# A nanobody against alphaproteobacterial nitrate reductase

Target, nitrate reductase from Alphaproteobacteria (possibly a single domain): MKNLFARRAAPGRAAEVKAWVIQHLALTDDDLVTVAELACHEPGCPPVETVVTVHGSDGSRRTWCVHRALADIDEGDVTTALSGD

Starting nanobody, numbered sequentially like the target: QVQLQESGGGLVQAGGSLRLSCAASERTLGYRPVGWFRQGPGKEREFAAAIQEIFDETYYADSVKGRFTISRDNDKNTVYLQMNSLKPDDTAVYYCAAASFWEVGSGTFYFRPDYWGQGTQVTVSS

All complexes described here were modeled, so every binding outcome is a prediction rather than a measurement.

## The CDRs and the target's Arg61–Cys65 strand

The first variant was T28A/Q52D/S100V. In the nanobody, CDR1's Thr28 lay against target Cys40 and Glu42, CDR2's Gln52 had no steady partner, and CDR3's Ser100 made a backbone hydrogen bond with target Cys65. The variant was predicted to stabilize the complex and became the baseline. Asp52 formed a salt bridge with target Arg61, a plausible source of the gain, though it was not tested alone. Val100 kept the backbone bond, while Ala28 only grazed target His41. Elsewhere, binder Val2 reached target Pro43, binder Arg32 settled against target Glu42 and Cys65, and binder Ile54 left target Val51.

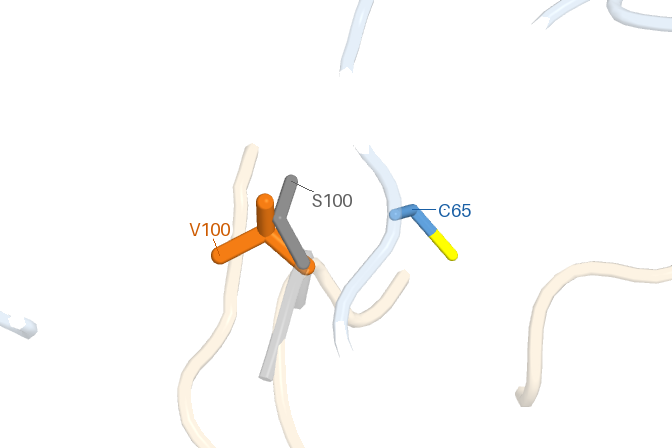
S100V beside target Cys65, with the old side chain gray, the new one orange and target residues blue. Here and below, any dashes link polar atoms that lie close in one sampled model; the text follows the consensus of the predictions, so the two can differ.

V100I/F101Y/Y115K changed three CDR3 residues: Val100, bonded to target Cys65; Phe101, lying across target Arg62, Thr63 and Trp64; and Tyr115, against target Glu42. Predicted binding diminished sharply, and no reliable pose emerged. A hydroxyl on ring 101 may have been hard to bury, although the other mutations could also be responsible.

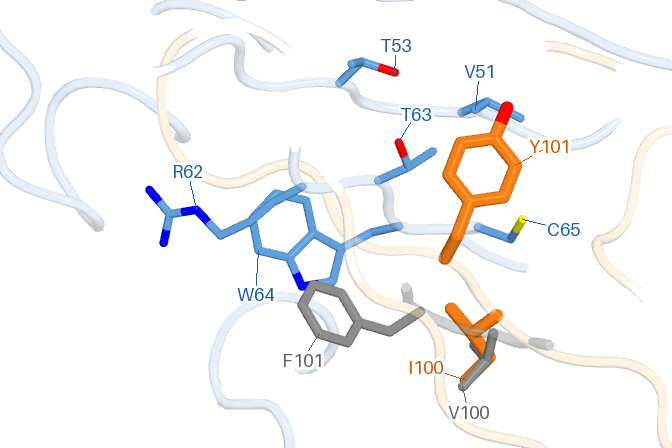
F101Y and V100I laid onto the baseline pose, near target Val51, Thr53 and Arg62–Cys65.

## CDR2 and target Arg61

In CDR2, I54N/F55Y replaced Ile54, which touched target Leu38, and Phe55, which rested on target Thr53 and Arg61. The pair was predicted to destabilize the complex severely, leaving its geometry uncertain. Both mutations added polarity to a hydrophobic contact, probably making it costlier to exclude water.

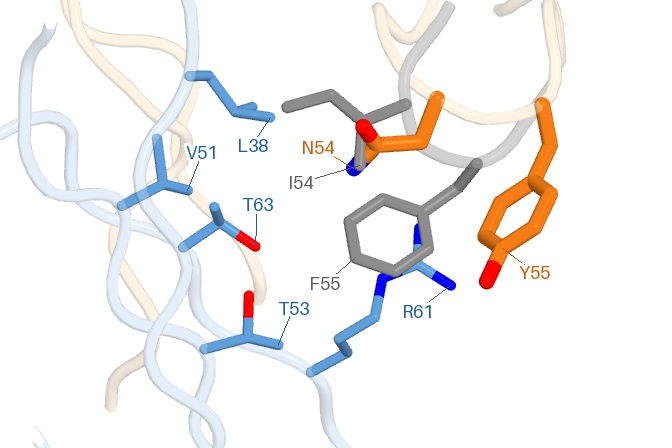
F55Y and I54N superimposed on the baseline pose, with target Leu38, Val51, Thr53, Arg61 and Thr63.

E57R/S106L reversed the charge of Glu57, a salt-bridge partner of target Arg61, and enlarged CDR3's Ser106, which had no lasting contact. A large loss of binding was predicted, with no convincing placement of the nanobody. Two facing arginines would repel, which makes E57R the likelier cause.

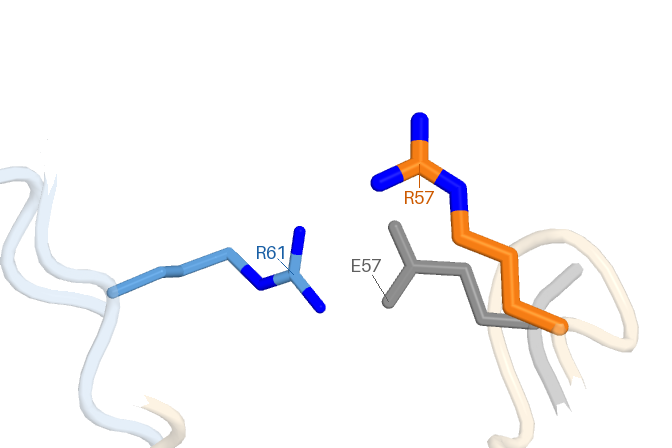
E57R placed on the baseline pose beside target Arg61.

F55L/F101Y/V104F combined changes to Phe55, on target Thr53 and Arg61; Phe101, on target Arg62–Trp64; and Val104, whose backbone paired with that of target Arg61. This variant was predicted to diminish binding greatly and could not be docked with confidence. Reshaping three side chains around one strand may have spoiled their fit.

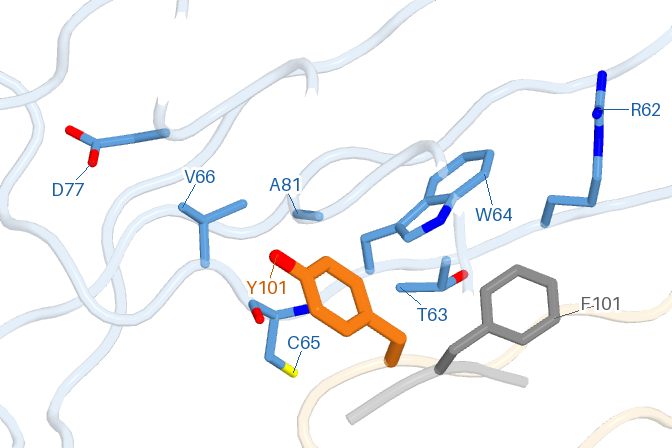
F101Y overlaid on the baseline pose, with target Arg62–Val66, Asp77 and Ala81.

## CDR1 and the CDR3 strand pairing

Y31G/Y115T removed two rings, CDR1's Tyr31 from target Leu38 and CDR3's Tyr115 from target Glu42. The complex was predicted to be far less stable, and its arrangement was unresolved. Neither small residue could cover as much surface, and glycine may also have loosened CDR1.

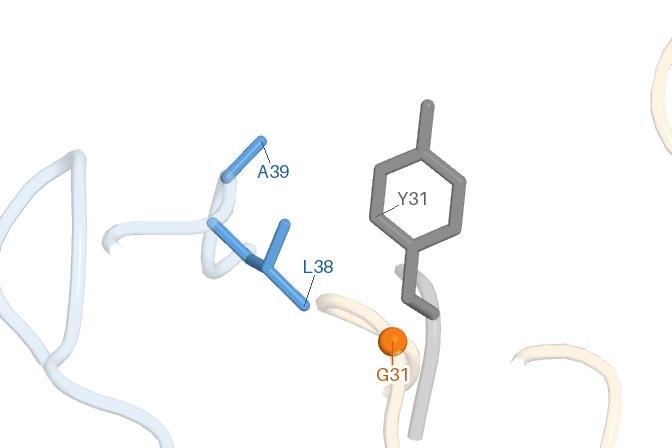
Y31G set onto the baseline pose near target Leu38 and Ala39.

E57D/E103D shortened two acids: Glu57, paired with target Arg61, and CDR3's Glu103, which lay along target Arg62. Predicted binding fell steeply, with no dependable pose. Since both charges were preserved, reach or backbone preference probably mattered at one or both sites.

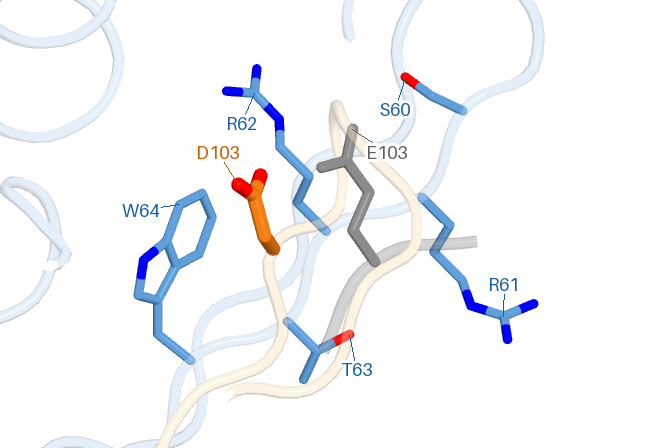
E103D laid onto the baseline pose alongside target Ser60–Trp64.

Next came R32I/F55L/V104L. Binder Arg32 formed salt bridges with target Glu42 and Glu49, hydrogen-bonded to target His67 and touched target Cys65, while binder Phe55 and Val104 both met target Arg61. The mutations were predicted to destabilize the complex markedly, and no clear binding mode remained. Isoleucine cannot replace arginine's polar bonds, which likely contributed.

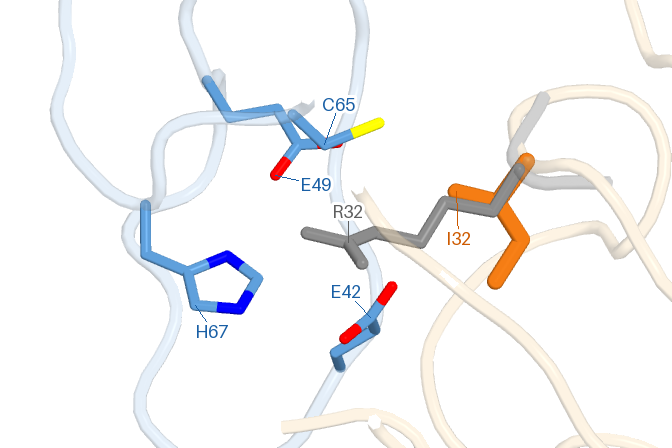
R32I superimposed on the baseline pose, with target Glu42, Glu49, Cys65 and His67.

G30A/V104A altered Gly30, which just brushed target His41, and Val104, backbone-bonded to target Arg61. Binding was predicted to diminish greatly, without a trustworthy pose. Alanine can make the same backbone bond, so the contacts offer little explanation; valine's strand preference or glycine's flexibility may have been needed.

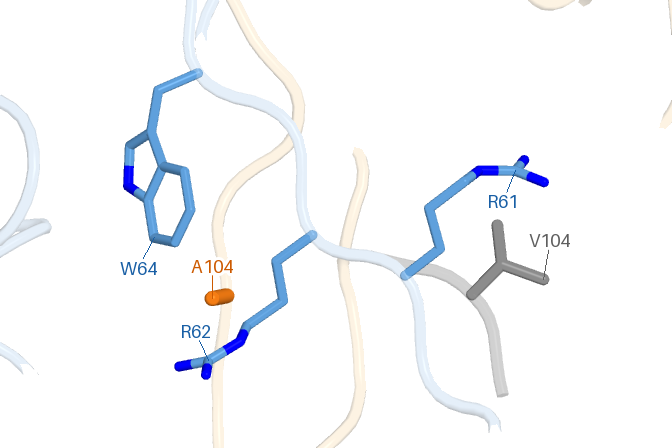
V104A placed on the baseline pose near target Arg61, Arg62 and Trp64.

A28Y/W102Y enlarged Ala28, at the fringe of target His41, and shrank Trp102, which paired with the backbone of target Thr63 and covered Thr63 and Cys65. The prediction was a much less stable complex with no settled orientation. Tyrosine may have covered the strand less well than the indole, or crowded CDR1 at position 28.

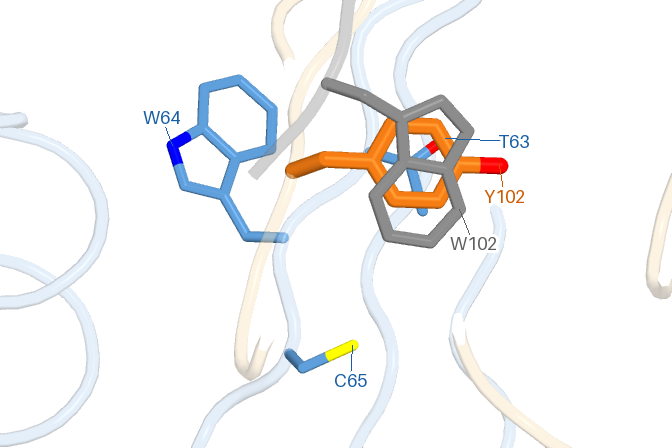
W102Y overlaid on the baseline pose beside target Thr63, Trp64 and Cys65.

I54V/F101Y trimmed Ile54, on target Leu38, and added a hydroxyl to Phe101, on target Arg62–Trp64. This too was predicted to diminish binding heavily, leaving the pose in doubt. Every variant containing F101Y had fared similarly, which implicated the hydroxyl without isolating it.

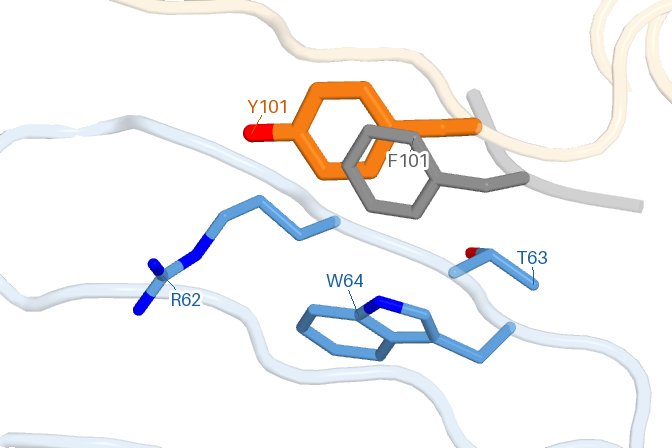
F101Y with target Arg62, Thr63 and Trp64.

## Around target Leu38, Glu49 and Cys65

E53L/V100S replaced CDR2's Glu53, by now without a steady partner, and restored serine at position 100, backbone-bonded to target Cys65. The pair was predicted to boost binding and became the baseline. The pose shifted: binder Tyr31 gained target Pro46 and binder Ile54 regained target Val51, while the packing that binder Val2 and Arg32 had acquired in the first variant disappeared. Ser100 kept the backbone bond, and Leu53 made no lasting contact. Removing an unpaired charge near the interface may have helped, but the two effects could not be separated.

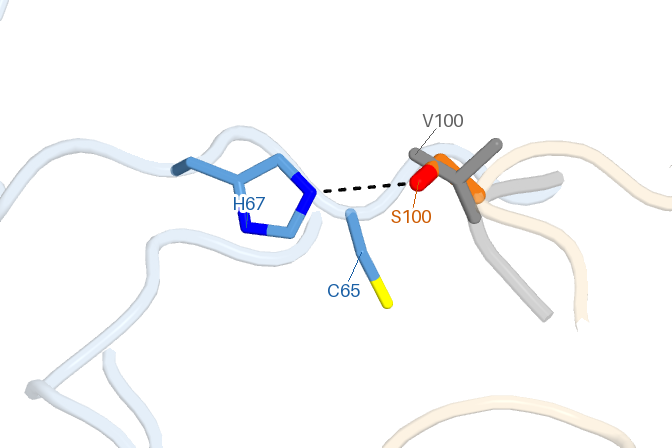
V100S beside target Cys65 and His67.

Y31R/V104D/R112G changed Tyr31, on target Leu38 and Pro46; Val104, bonded to target Arg61; and CDR3's Arg112, against target Gly84. Strong destabilization was predicted, and the nanobody found no credible position. Arginine probably suited the nonpolar patch poorly, aspartate is a weak strand former, and glycine left no side chain for packing.

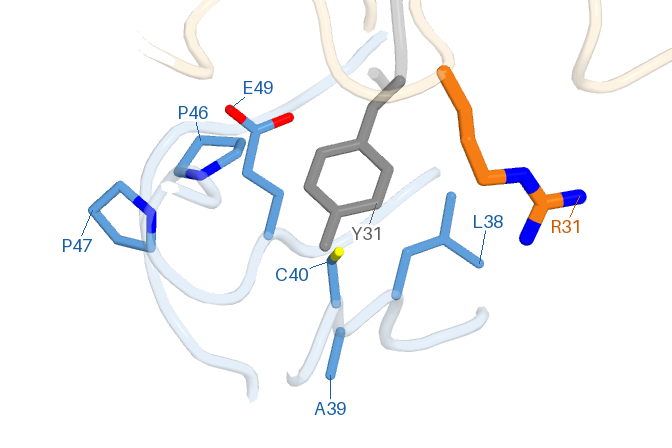
Y31R laid onto the baseline pose, with target Leu38–Cys40, Pro46, Pro47 and Glu49.

In R32D/I54L/F101I, the outgoing Arg32 bonded to target Glu49 and His67, Ile54 touched target Leu38 and Val51, and Phe101 lay on target Arg62 and Trp64. The variant was predicted to diminish binding drastically and yielded no reliable model. Aspartate facing target Glu49 would turn attraction into repulsion, and losing the ring at 101 may have compounded that.

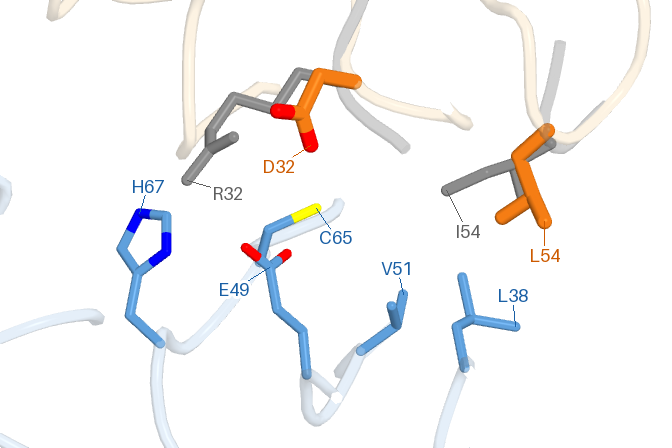
I54L and R32D set onto the baseline pose, with target Leu38, Glu49, Val51, Cys65 and His67.

A28T/E103D returned Ala28, then skimming target Pro46, to threonine and shortened Glu103, which ran along target Arg62. Predicted stability dropped sharply, and the pose was indeterminate. Threonine had been compatible with the starting complex, whereas E103D had appeared in another heavy loss, so the shorter acid was the stronger suspect.

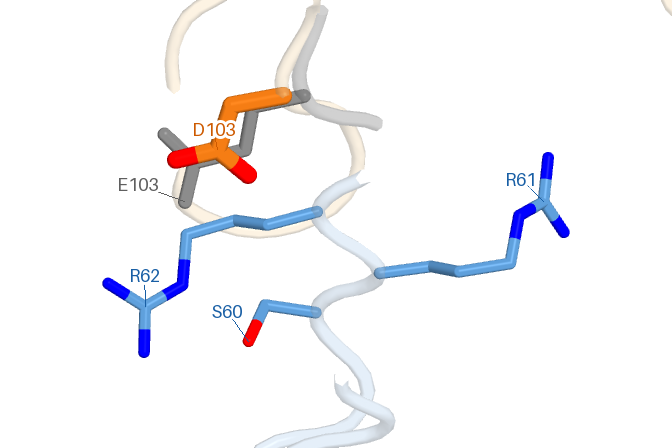
E103D next to target Ser60, Arg61 and Arg62.

## CDR1 and CDR3 behind the contact surface

P33A/G107N/T108S changed one CDR1 residue and two in CDR3, none in steady contact with the target. Together they were predicted to stabilize the complex, and the variant became the baseline. The new residues made no lasting contacts either, so the interface did not explain the gain. Replacing proline and glycine may have altered the loops' preferred shapes.

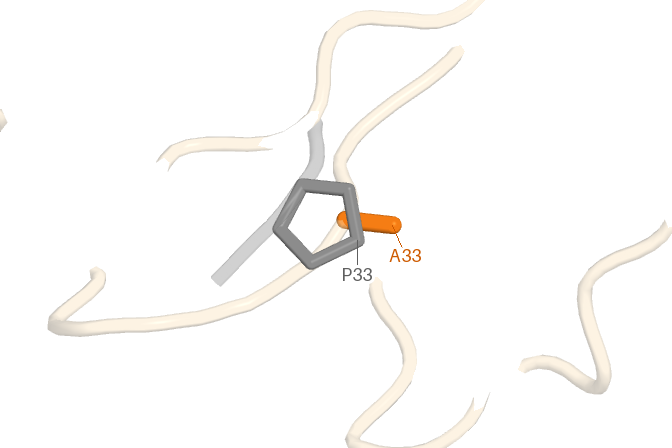
P33A, with no target residue close enough to be drawn.

V34I/F111M likewise involved residues with no steady target partner, Val34 in CDR1 and Phe111 in CDR3. A boost in binding was predicted, and this variant took over as the baseline. Neither new side chain engaged the target, but the pose moved. Binder Glu26 and Arg27 reached target Gly44 and Pro47, respectively, and binder Tyr31 exchanged target Leu38 and Glu49 for His67. Binder Ser100 lost a hydrogen bond to that histidine. Repacking within the nanobody may have repositioned CDR1.

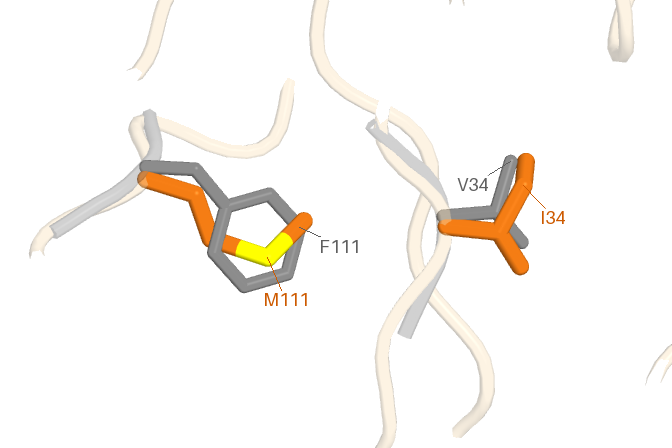
V34I and F111M, with no target residue near enough to appear.

## Side chains along target Arg61–Cys65

F55Q/V104Y altered two neighbors of target Arg61: Phe55, against its side, and Val104, paired with its backbone. The complex was predicted to be greatly destabilized, with no well-defined pose. Glutamine gave up the aromatic face, and tyrosine may have been too bulky at 104.

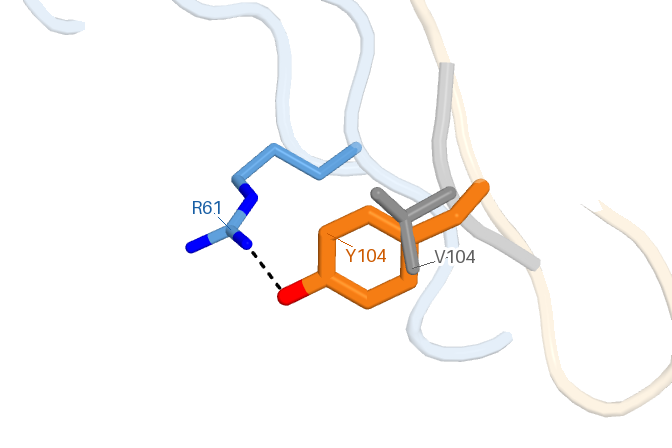
V104Y superimposed on the baseline pose beside target Arg61.

R32W/F101H/R112Y replaced Arg32, salt-bridged to target Glu49 and touching Cys65; Phe101, on target Arg62 and Trp64; and Arg112, on target Gly84. Binding was predicted to diminish greatly, and the nanobody adopted a different pose. Binder Trp32 met target Leu32, binder His101 lay against target Ala14, Val35 and Leu70, and binder Tyr112 hydrogen-bonded to target Arg8. Losing the salt bridge and the nonpolar ring together probably undermined the original site.

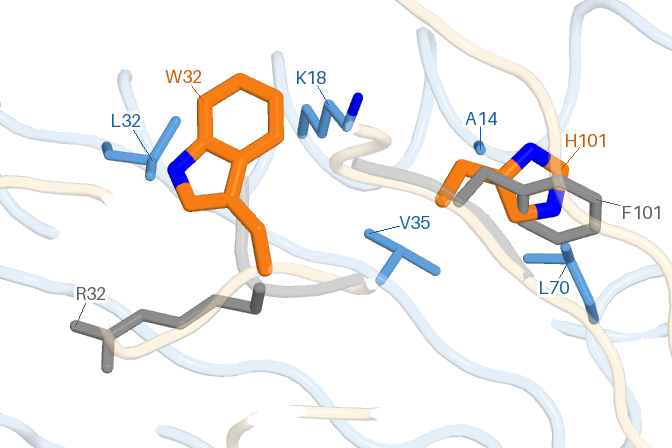
F101H and R32W with the old binder laid onto the new pose, near target Ala14, Lys18, Leu32, Val35 and Leu70.

## What the target wants

The best design was the baseline established by V34I/F111M. It carried T28A/P33A/V34I/Q52D/E53L/G107N/T108S/F111M and was predicted to form a far more stable complex than the starting nanobody, with a confidently modeled interface.

Final sequence: QVQLQESGGGLVQAGGSLRLSCAASERALGYRAIGWFRQGPGKEREFAAAIDLIFDETYYADSVKGRFTISRDNDKNTVYLQMNSLKPDDTAVYYCAAASFWEVGSNSFYMRPDYWGQGTQVTVSS

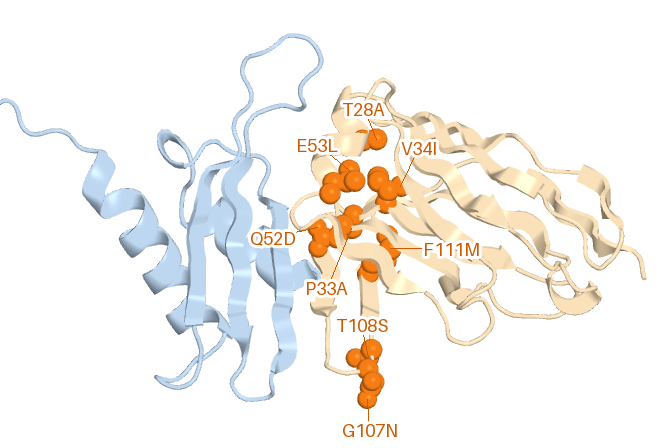
The final complex, with the target pale blue, the binder pale orange and side chains that differ from the start as orange spheres.

The predictions favored a CDR3 that paired with the target's strand, with binder residues 100, 102 and 104 backbone-bonded to target Cys65, Thr63 and Arg61. Position 100 accepted serine or valine. The preferred side chains nearby were phenylalanine at 101, tryptophan at 102, the longer acid at 103 and valine at 104.

They also favored complementary charges: binder Asp52 and Glu57 at target Arg61, which Tyr59 and Phe55 further enclosed, and binder Arg32 opposite target Glu49. Binder Ile54 supplied hydrophobic packing on target Leu38 and Val51, and binder Tyr31 a ring against target His67.

Charge reversals, shortened acids, and changes to the size or polarity of these packing residues were all disfavored, though always in combination with other mutations. Apart from the added salt bridge, the predicted gains came mostly with changes at the rim or behind the contact surface that left this core intact.